Q: What is the target, and where does the binder sit?

A: It is an FAD-binding FR-type domain-containing protein from Actinomycetes, possibly just one domain of it. The binder, a nanobody, is modelled against a patch of strands and loops. Every statement about binding comes from a prediction of the interface, so structures and outcomes alike are computed rather than measured.

Q: The target sequence is: MPLAAVPEELLHAVVARERVTPVITELTLEPLGATLEYLPGQYVLVCDEDYRVPVRSYSLASAPEPGGRLTLLVTRVEGGATSVWLADEVSTGDRVLVSGPYGTFVANTEAGRPVLCLAGGSGLAPVRALAQDAVRRGVPDPFTVFFSGRTEQDLIDQETFRDWGREHPRFRYLRTLTGAAGPAPLGRVGTVLPELVDDLSEHEIFIAGAPGFVAAGVRVARDLGCRPGRLHTEEFYAEPQPWGTEMSGE

The starting nanobody is: QVQLVESGGGLVQPGGSLRLSCAASGFNLIKYTMGWFRQDPGKEREFVAALRPLISKTAYADSVKGRFTISRDNAKNTLYLQMNNPKPEDTAVYYCARADVGPNWEELEEYNYWGQGTQVTVSS

A model of the two together, with the target as the first chain:
Amino acid sequence: MPLAAVPEELLHAVVARERVTPVITELTLEPLGATLEYLPGQYVLVCDEDYRVPVRSYSLASAPEPGGRLTLLVTRVEGGATSVWLADEVSTGDRVLVSGPYGTFVANTEAGRPVLCLAGGSGLAPVRALAQDAVRRGVPDPFTVFFSGRTEQDLIDQETFRDWGREHPRFRYLRTLTGAAGPAPLGRVGTVLPELVDDLSEHEIFIAGAPGFVAAGVRVARDLGCRPGRLHTEEFYAEPQPWGTEMSGE
Amino acid sequence: QVQLVESGGGLVQPGGSLRLSCAASGFNLIKYTMGWFRQDPGKEREFVAALRPLISKTAYADSVKGRFTISRDNAKNTLYLQMNNPKPEDTAVYYCARADVGPNWEELEEYNYWGQGTQVTVSS
């Protein structure tokens, strides 16, 4: 599949900021000029107009919109200047530099394969973009979202995913909770997923979340027969390291 | 561990050209403001050129505008300084530097990490 054009640096303005979990804020950005062209699943690099906060990667949390608005899911990290700025300090109208698109976490929509997406935390962002795109296309192939959180309040967009499941027979929403008690299923992805899906040999697979979540997802997907060339991963780190271990999960 | 290693210095004739390289390890170069500075013996380091994170903004000292070009190769994680038409006053030790954040990217104090330097000598 062709990648998007050469990355561009584009000014956006904040138009909405909403806390969606205790630690995740949804941020909506409107372009101030040219719009960013991207594929669902890609990410951007973000900083302030004056380069006062460090550049950080954020997966785009929606499929491309008319008018070019971008949506980010920002995990607030203590001591993380950029995440604190975006989650707590920006106001409507504030300017954000956006560079992109980047990344290869994109679906091969021509292949006609069933898709399984595994998301943890703000790893939901690229998964939601992929799911929204599939829904807009009428879910031509089975599409499953598996979303893991610690507690019920960490599972954003559940009603949206349930609505999609009701509207589209091939769309499936699955979830698990790893921490506090709540309605089942409880447990980690490696334990729960095999009880819900028994064969991944035909699937295109997308895994996004913290490094431990991604590692567990890869292991269970391989145990269920996934093909290496159809397995896509994106890791989300709590904060960047001072050396080159900072990765957006490609 | 952040490391910056300069190379490519040496003797060059006035009007010639020389390209300095700065191999970066321990971080992704595209995410940081990067700079080149130079120093004569007995003087403070002075700004030569800087490159903003992301795509393309650059700044140059007036003394080198139009002659020097800063660039990077993201695949090699390497910063460059192309020195065209060097003059005897360009003789100095050249340092590569990284700023963690950098609103004032021409300012020496913004830069937290430095290479060991590479000598450039422009013959008279």

With each chain numbered sequentially, rather than by an antibody scheme, what touches what?

A: The binder's CDR1 lies near target V55, W243 and E246. CDR2 meets target P7 to E9, L45, Y51, V55 and S99, and CDR3 follows target Y51 to P54. Each trial is compared with the incumbent, the best design so far.

Q: The first trial changes Y to K at position 32 in CDR1. What happens?

A: Computed binding goes down. The tyrosine only grazes target E246, whereas lysine forms a salt bridge with it. The binder also shifts, which may cost more than the charge pair supplies. The start remains the incumbent.

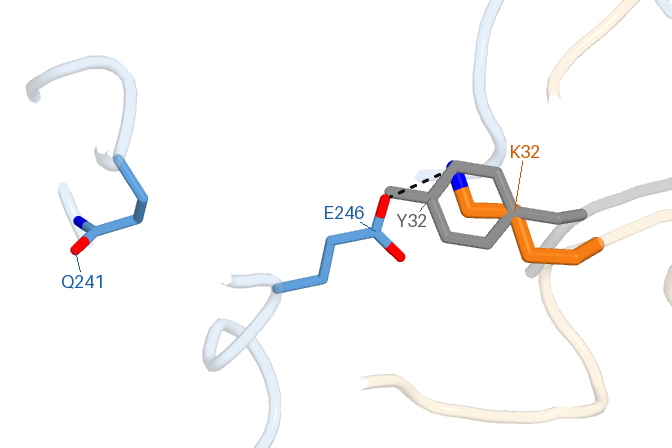
Y to K at position 32 near target Q241 and E246, with the old side chain gray, the new one orange and target residues blue. Only one of the repeated predictions is pictured each time, with dashes for its possible hydrogen bonds; the text goes by what most predictions agree on, which may be fewer bonds.

Q: What about I to G at position 55 in CDR2?

A: This is predicted to be beneficial and becomes the incumbent. Isoleucine rests against target P7, E8 and E9, while glycine scarcely reaches E9. However, binder K57 gains a salt bridge with target E9 and a hydrogen bond to target Y51. Removing bulk plausibly lets the loop settle closer.

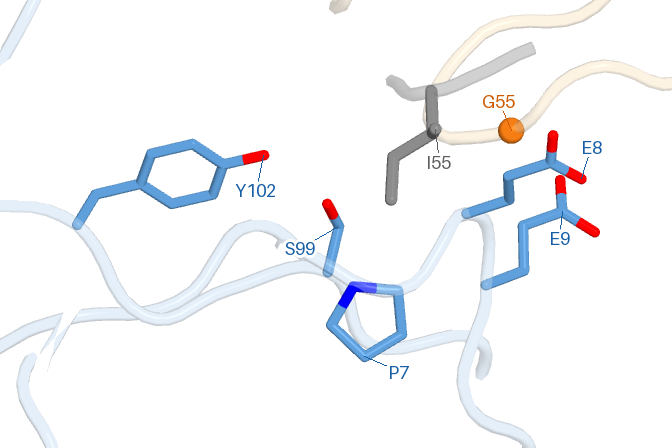
I to G at position 55, with target P7, E8, E9, S99 and Y102.

Q: And F to M at position 27 in CDR1, with P to I at position 53 in CDR2?

A: Computed binding falls sharply, and the pair is dropped. In the incumbent, F27 brushes target W243 and G244, and P53 sits against target Y51 and V55. The variant cannot be placed reliably, and neither substitution can be blamed alone.

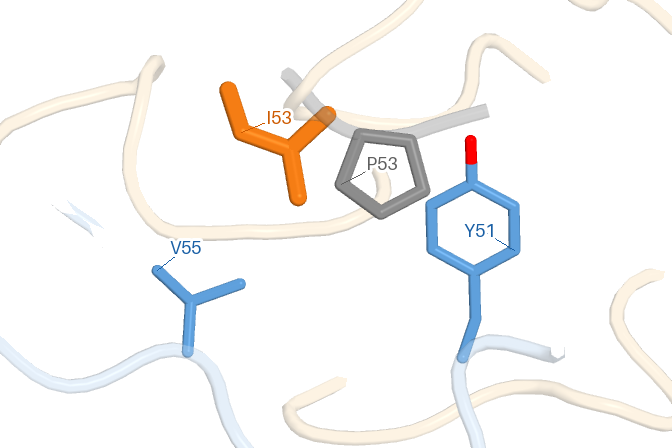
P to I at position 53, with target Y51 and V55.

Q: How does K to Q at position 31 in CDR1 fare alongside P to W at position 53?

A: The pair is computed to be strongly unfavorable. Binder K31 normally lies against target L45 and V55, but again no trustworthy arrangement emerges. Both paired trials remove the proline, hinting that its compact, rigid ring matters, though neither isolates it.

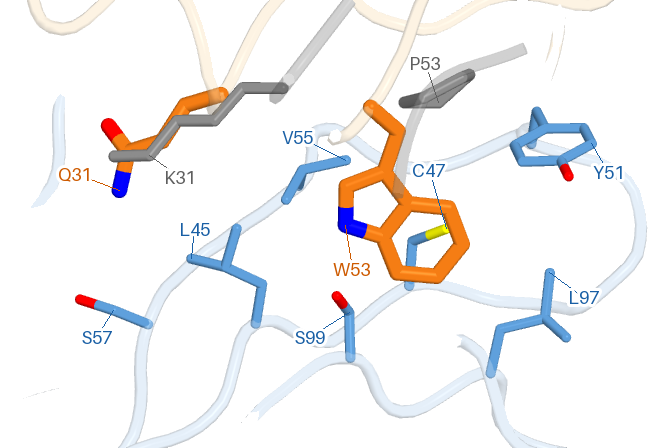
P to W at position 53 and K to Q at position 31, with target L45, C47, Y51, V55, S57, L97 and S99.

Q: What does G to S at position 55 do?

A: It is predicted to be deleterious, so glycine stays. Serine makes fuller contact with target E9, and binder N28 gains a backbone hydrogen bond to target E246, but binder K57 loses its bond to target Y51. Even a small side chain may crowd this spot.

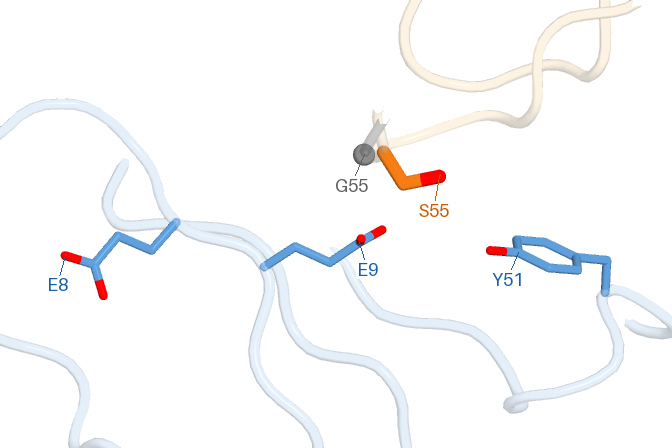
G to S at position 55, with target E8, E9 and Y51.

Q: And Y to D at position 32?

A: The substitution is predicted to be neutral and is not kept. Tyrosine skims target G244, while aspartate finds no lasting partner. The binder shifts, and its V101 loses contact with target V53. The contacts do not explain why aspartate is tolerated better than lysine.

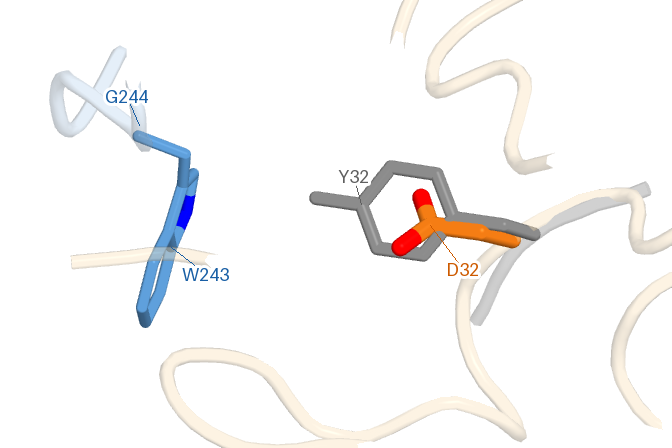
Y to D at position 32, with target W243 and G244.

Q: What follows from G to K at position 55?

A: Computed binding drops steeply. Lysine leans on target E9 without forming a salt bridge, the binder moves, and its K57 loses its links to target E9 and Y51. Size seems to outweigh complementary charge here.

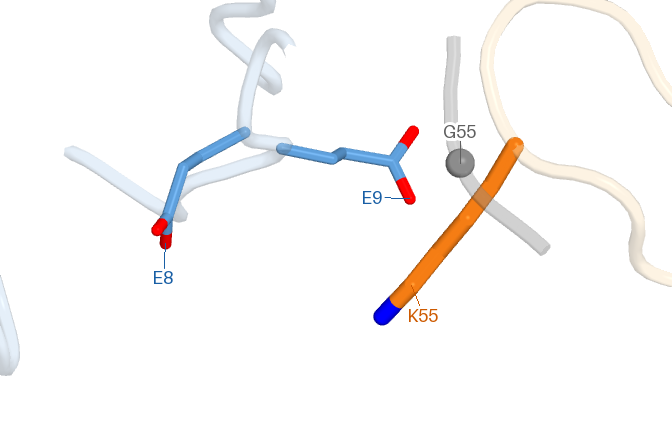
G to K at position 55, with target E8 and E9.

Q: How about R to F at binder position 52 in CDR2?

A: Computed binding holds about level, and the incumbent stands. Either side chain lies against target Y51, suggesting that this contact needs surface more than charge. Binder P103 gains contact with that tyrosine, while binder K57 loses its hydrogen bond to it.

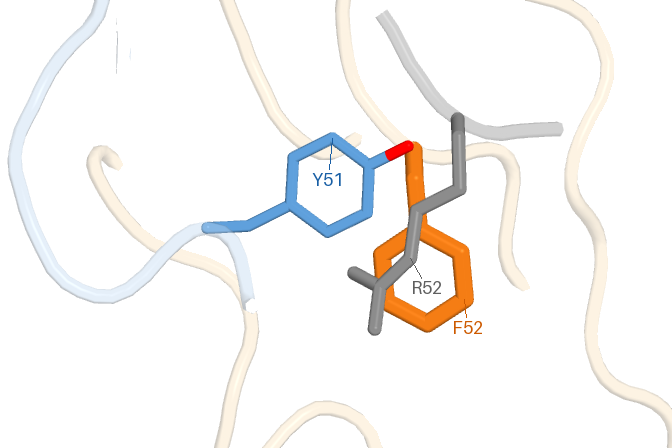
R to F at binder position 52, with target Y51.

Q: And G to A at position 55?

A: That is computed to be unfavorable. Alanine makes only glancing contact with target E9 and Y51, yet binder K57 loses its bonds to both. A methyl group may already be too much, or the loop may need a backbone shape that glycine adopts most easily.

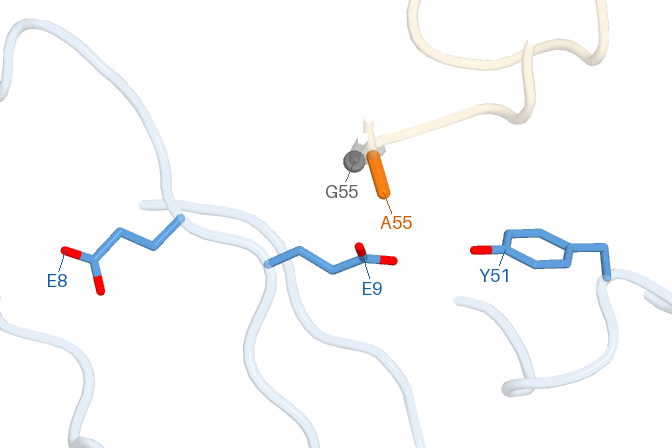
G to A at position 55, with target E8, E9 and Y51.

Q: What does V to Y at position 101 in CDR3 bring?

A: It is predicted to be neutral, so valine stays. Both residues cover target R52, V53 and P54, and the larger ring finds no additional steady partner.

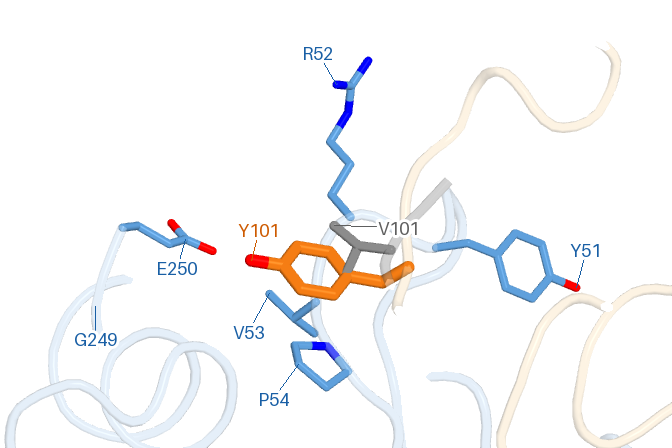
V to Y at position 101, with target Y51, R52, V53, P54, G249 and E250.

Q: And K to L at position 31?

A: Computed binding is essentially unchanged, and leucine is not adopted. It keeps lysine's contacts with target L45 and V55 and adds W243 and G244, while binder N28 gains a backbone hydrogen bond with target P242. A wider footprint does not guarantee a predicted gain.

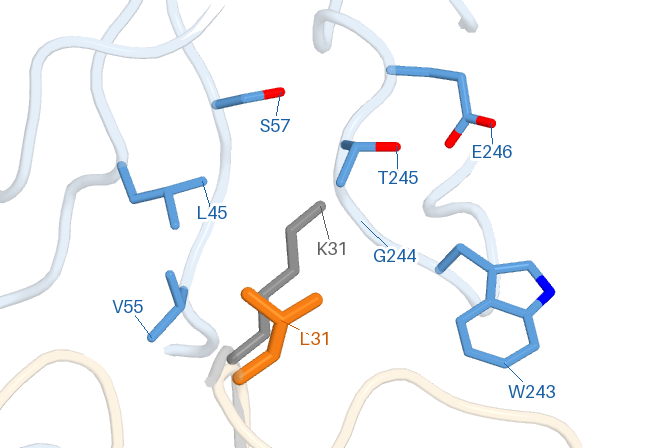
K to L at position 31, with target L45, V55, S57 and W243 to E246.

Q: What happens with L to N at position 54 in CDR2?

A: The prediction is strongly deleterious. Leucine nestles against target L45, V55 and S99, while the asparagine variant has no dependable placement. A polar amide is probably a poor match for this largely nonpolar patch.

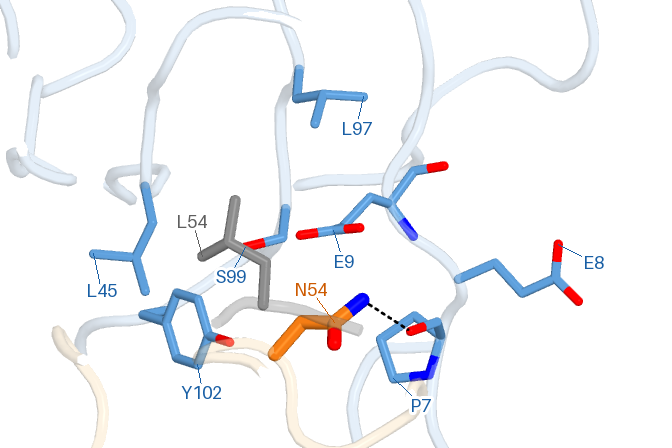
L to N at position 54, with target P7, E8, E9, L45, L97, S99 and Y102.

Q: What about K to M at position 31, with S to G at position 56 in CDR2?

A: Computed binding goes up, and both enter the incumbent. Methionine contacts target L45 and V55 as lysine does, but without a charge. Position 56 has no stable target contact either way, and binder K57 loses its hydrogen bond to target Y51. Methionine may suit the nonpolar surface, or glycine may relax the loop; the credit cannot be divided.

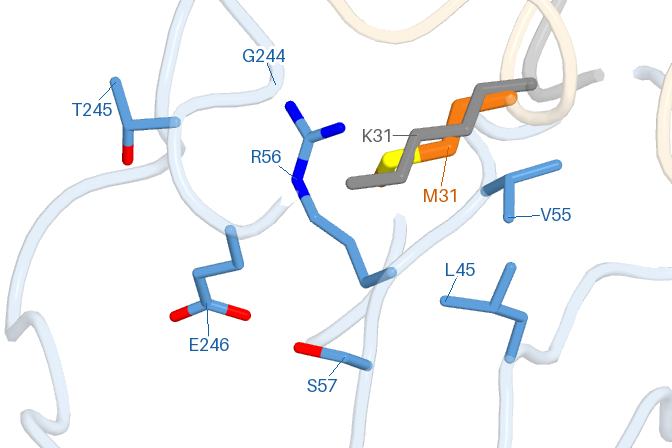
K to M at position 31, with target L45, V55, R56, S57 and G244 to E246.

Q: And G to R at position 55?

A: Computed binding goes down by a large margin. The incumbent's glycine now makes a backbone hydrogen bond to target E9, which arginine replaces with simple side-chain contact. The binder is displaced, bringing its M31 against target R56. Again, there seems to be little room for a side chain.

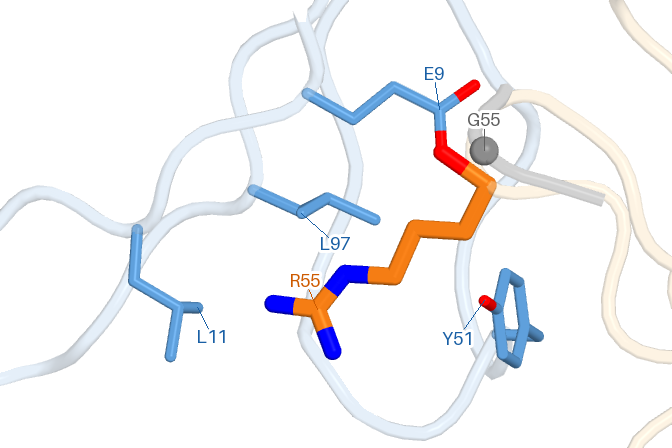
G to R at position 55, with target E9, L11, Y51 and L97.

Q: How does L to I at position 54 turn out?

A: It is computed to be highly unfavorable. Isoleucine keeps target L45, V55 and S99, trades E9 for V46 and L97, and makes a backbone hydrogen bond to Y51. The binder shifts: its I30 reaches target L45, but its P53 leaves target V55 and its G55 loses the bond to target E9. Shape appears to matter as well as hydrophobicity, since isoleucine branches closer to the backbone.

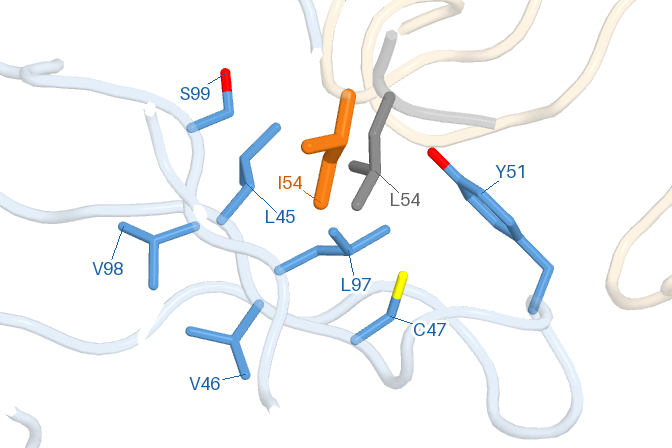
L to I at position 54, with target L45, V46, C47, Y51, L97, V98 and S99.

Q: And P to D at position 103 in CDR3?

A: This is predicted to be beneficial and joins the incumbent. Aspartate keeps proline's contact with target R52 and adds a backbone-to-backbone hydrogen bond with target Y51. Unlike proline, it has a backbone NH to donate, which may explain the gain. Its charge could also suit the arginine, though no salt bridge appears.

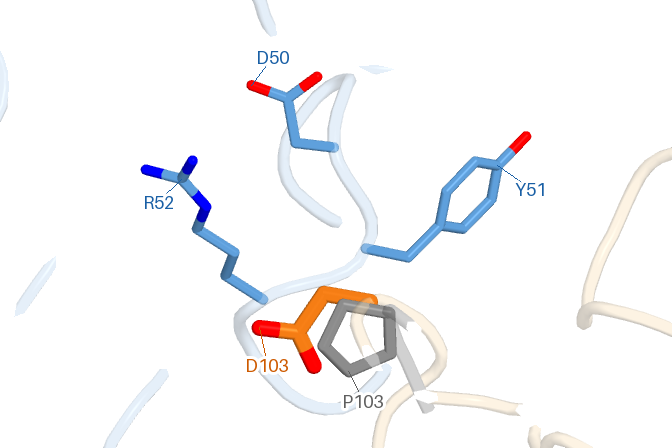
P to D at position 103, with target D50, Y51 and R52.

Q: Which design is best overall?

A: The one carrying K to M at position 31, I to G at position 55, S to G at position 56 and P to D at position 103. Its computed binding is far above the start's, and its interface is confidently predicted, with binder K57 again hydrogen-bonded to target Y51.

Its sequence is: QVQLVESGGGLVQPGGSLRLSCAASGFNLIMYTMGWFRQDPGKEREFVAALRPLGGKTAYADSVKGRFTISRDNAKNTLYLQMNNPKPEDTAVYYCARADVGDNWEELEEYNYWGQGTQVTVSS

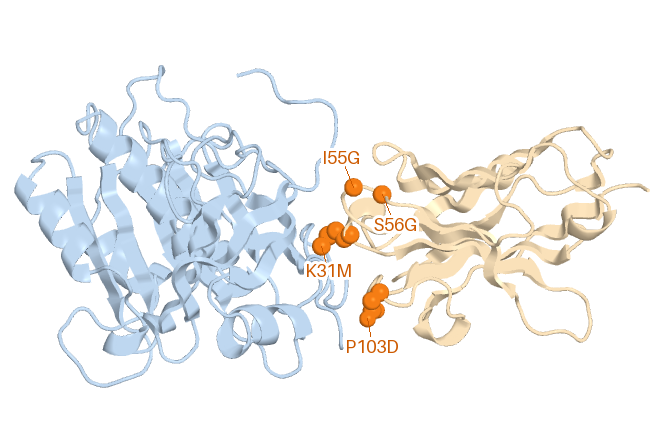
The final complex, with the target pale blue, the binder pale orange and side chains that differ from the start as orange spheres.

Q: What does this target want from a binder?

A: The predictions favor leucine at binder position 54 against target L45, V55 and S99, and glycine at 55 beside target E9, with binder K57 supplying the salt bridge. Proline at binder 53 seems worth keeping, and methionine at 31 with glycine at 56 is favored as a pair. In CDR3, G102 and D103 offer backbone hydrogen bonds to target Y51. Binder positions 52 and 101 contribute packing and tolerate the aromatic replacements tried.

The predictions disfavor every side chain tried at binder 55, especially long basic ones, along with asparagine or isoleucine at 54 and lysine at 32. New contacts are a poor guide when they come with a shift of the whole binder.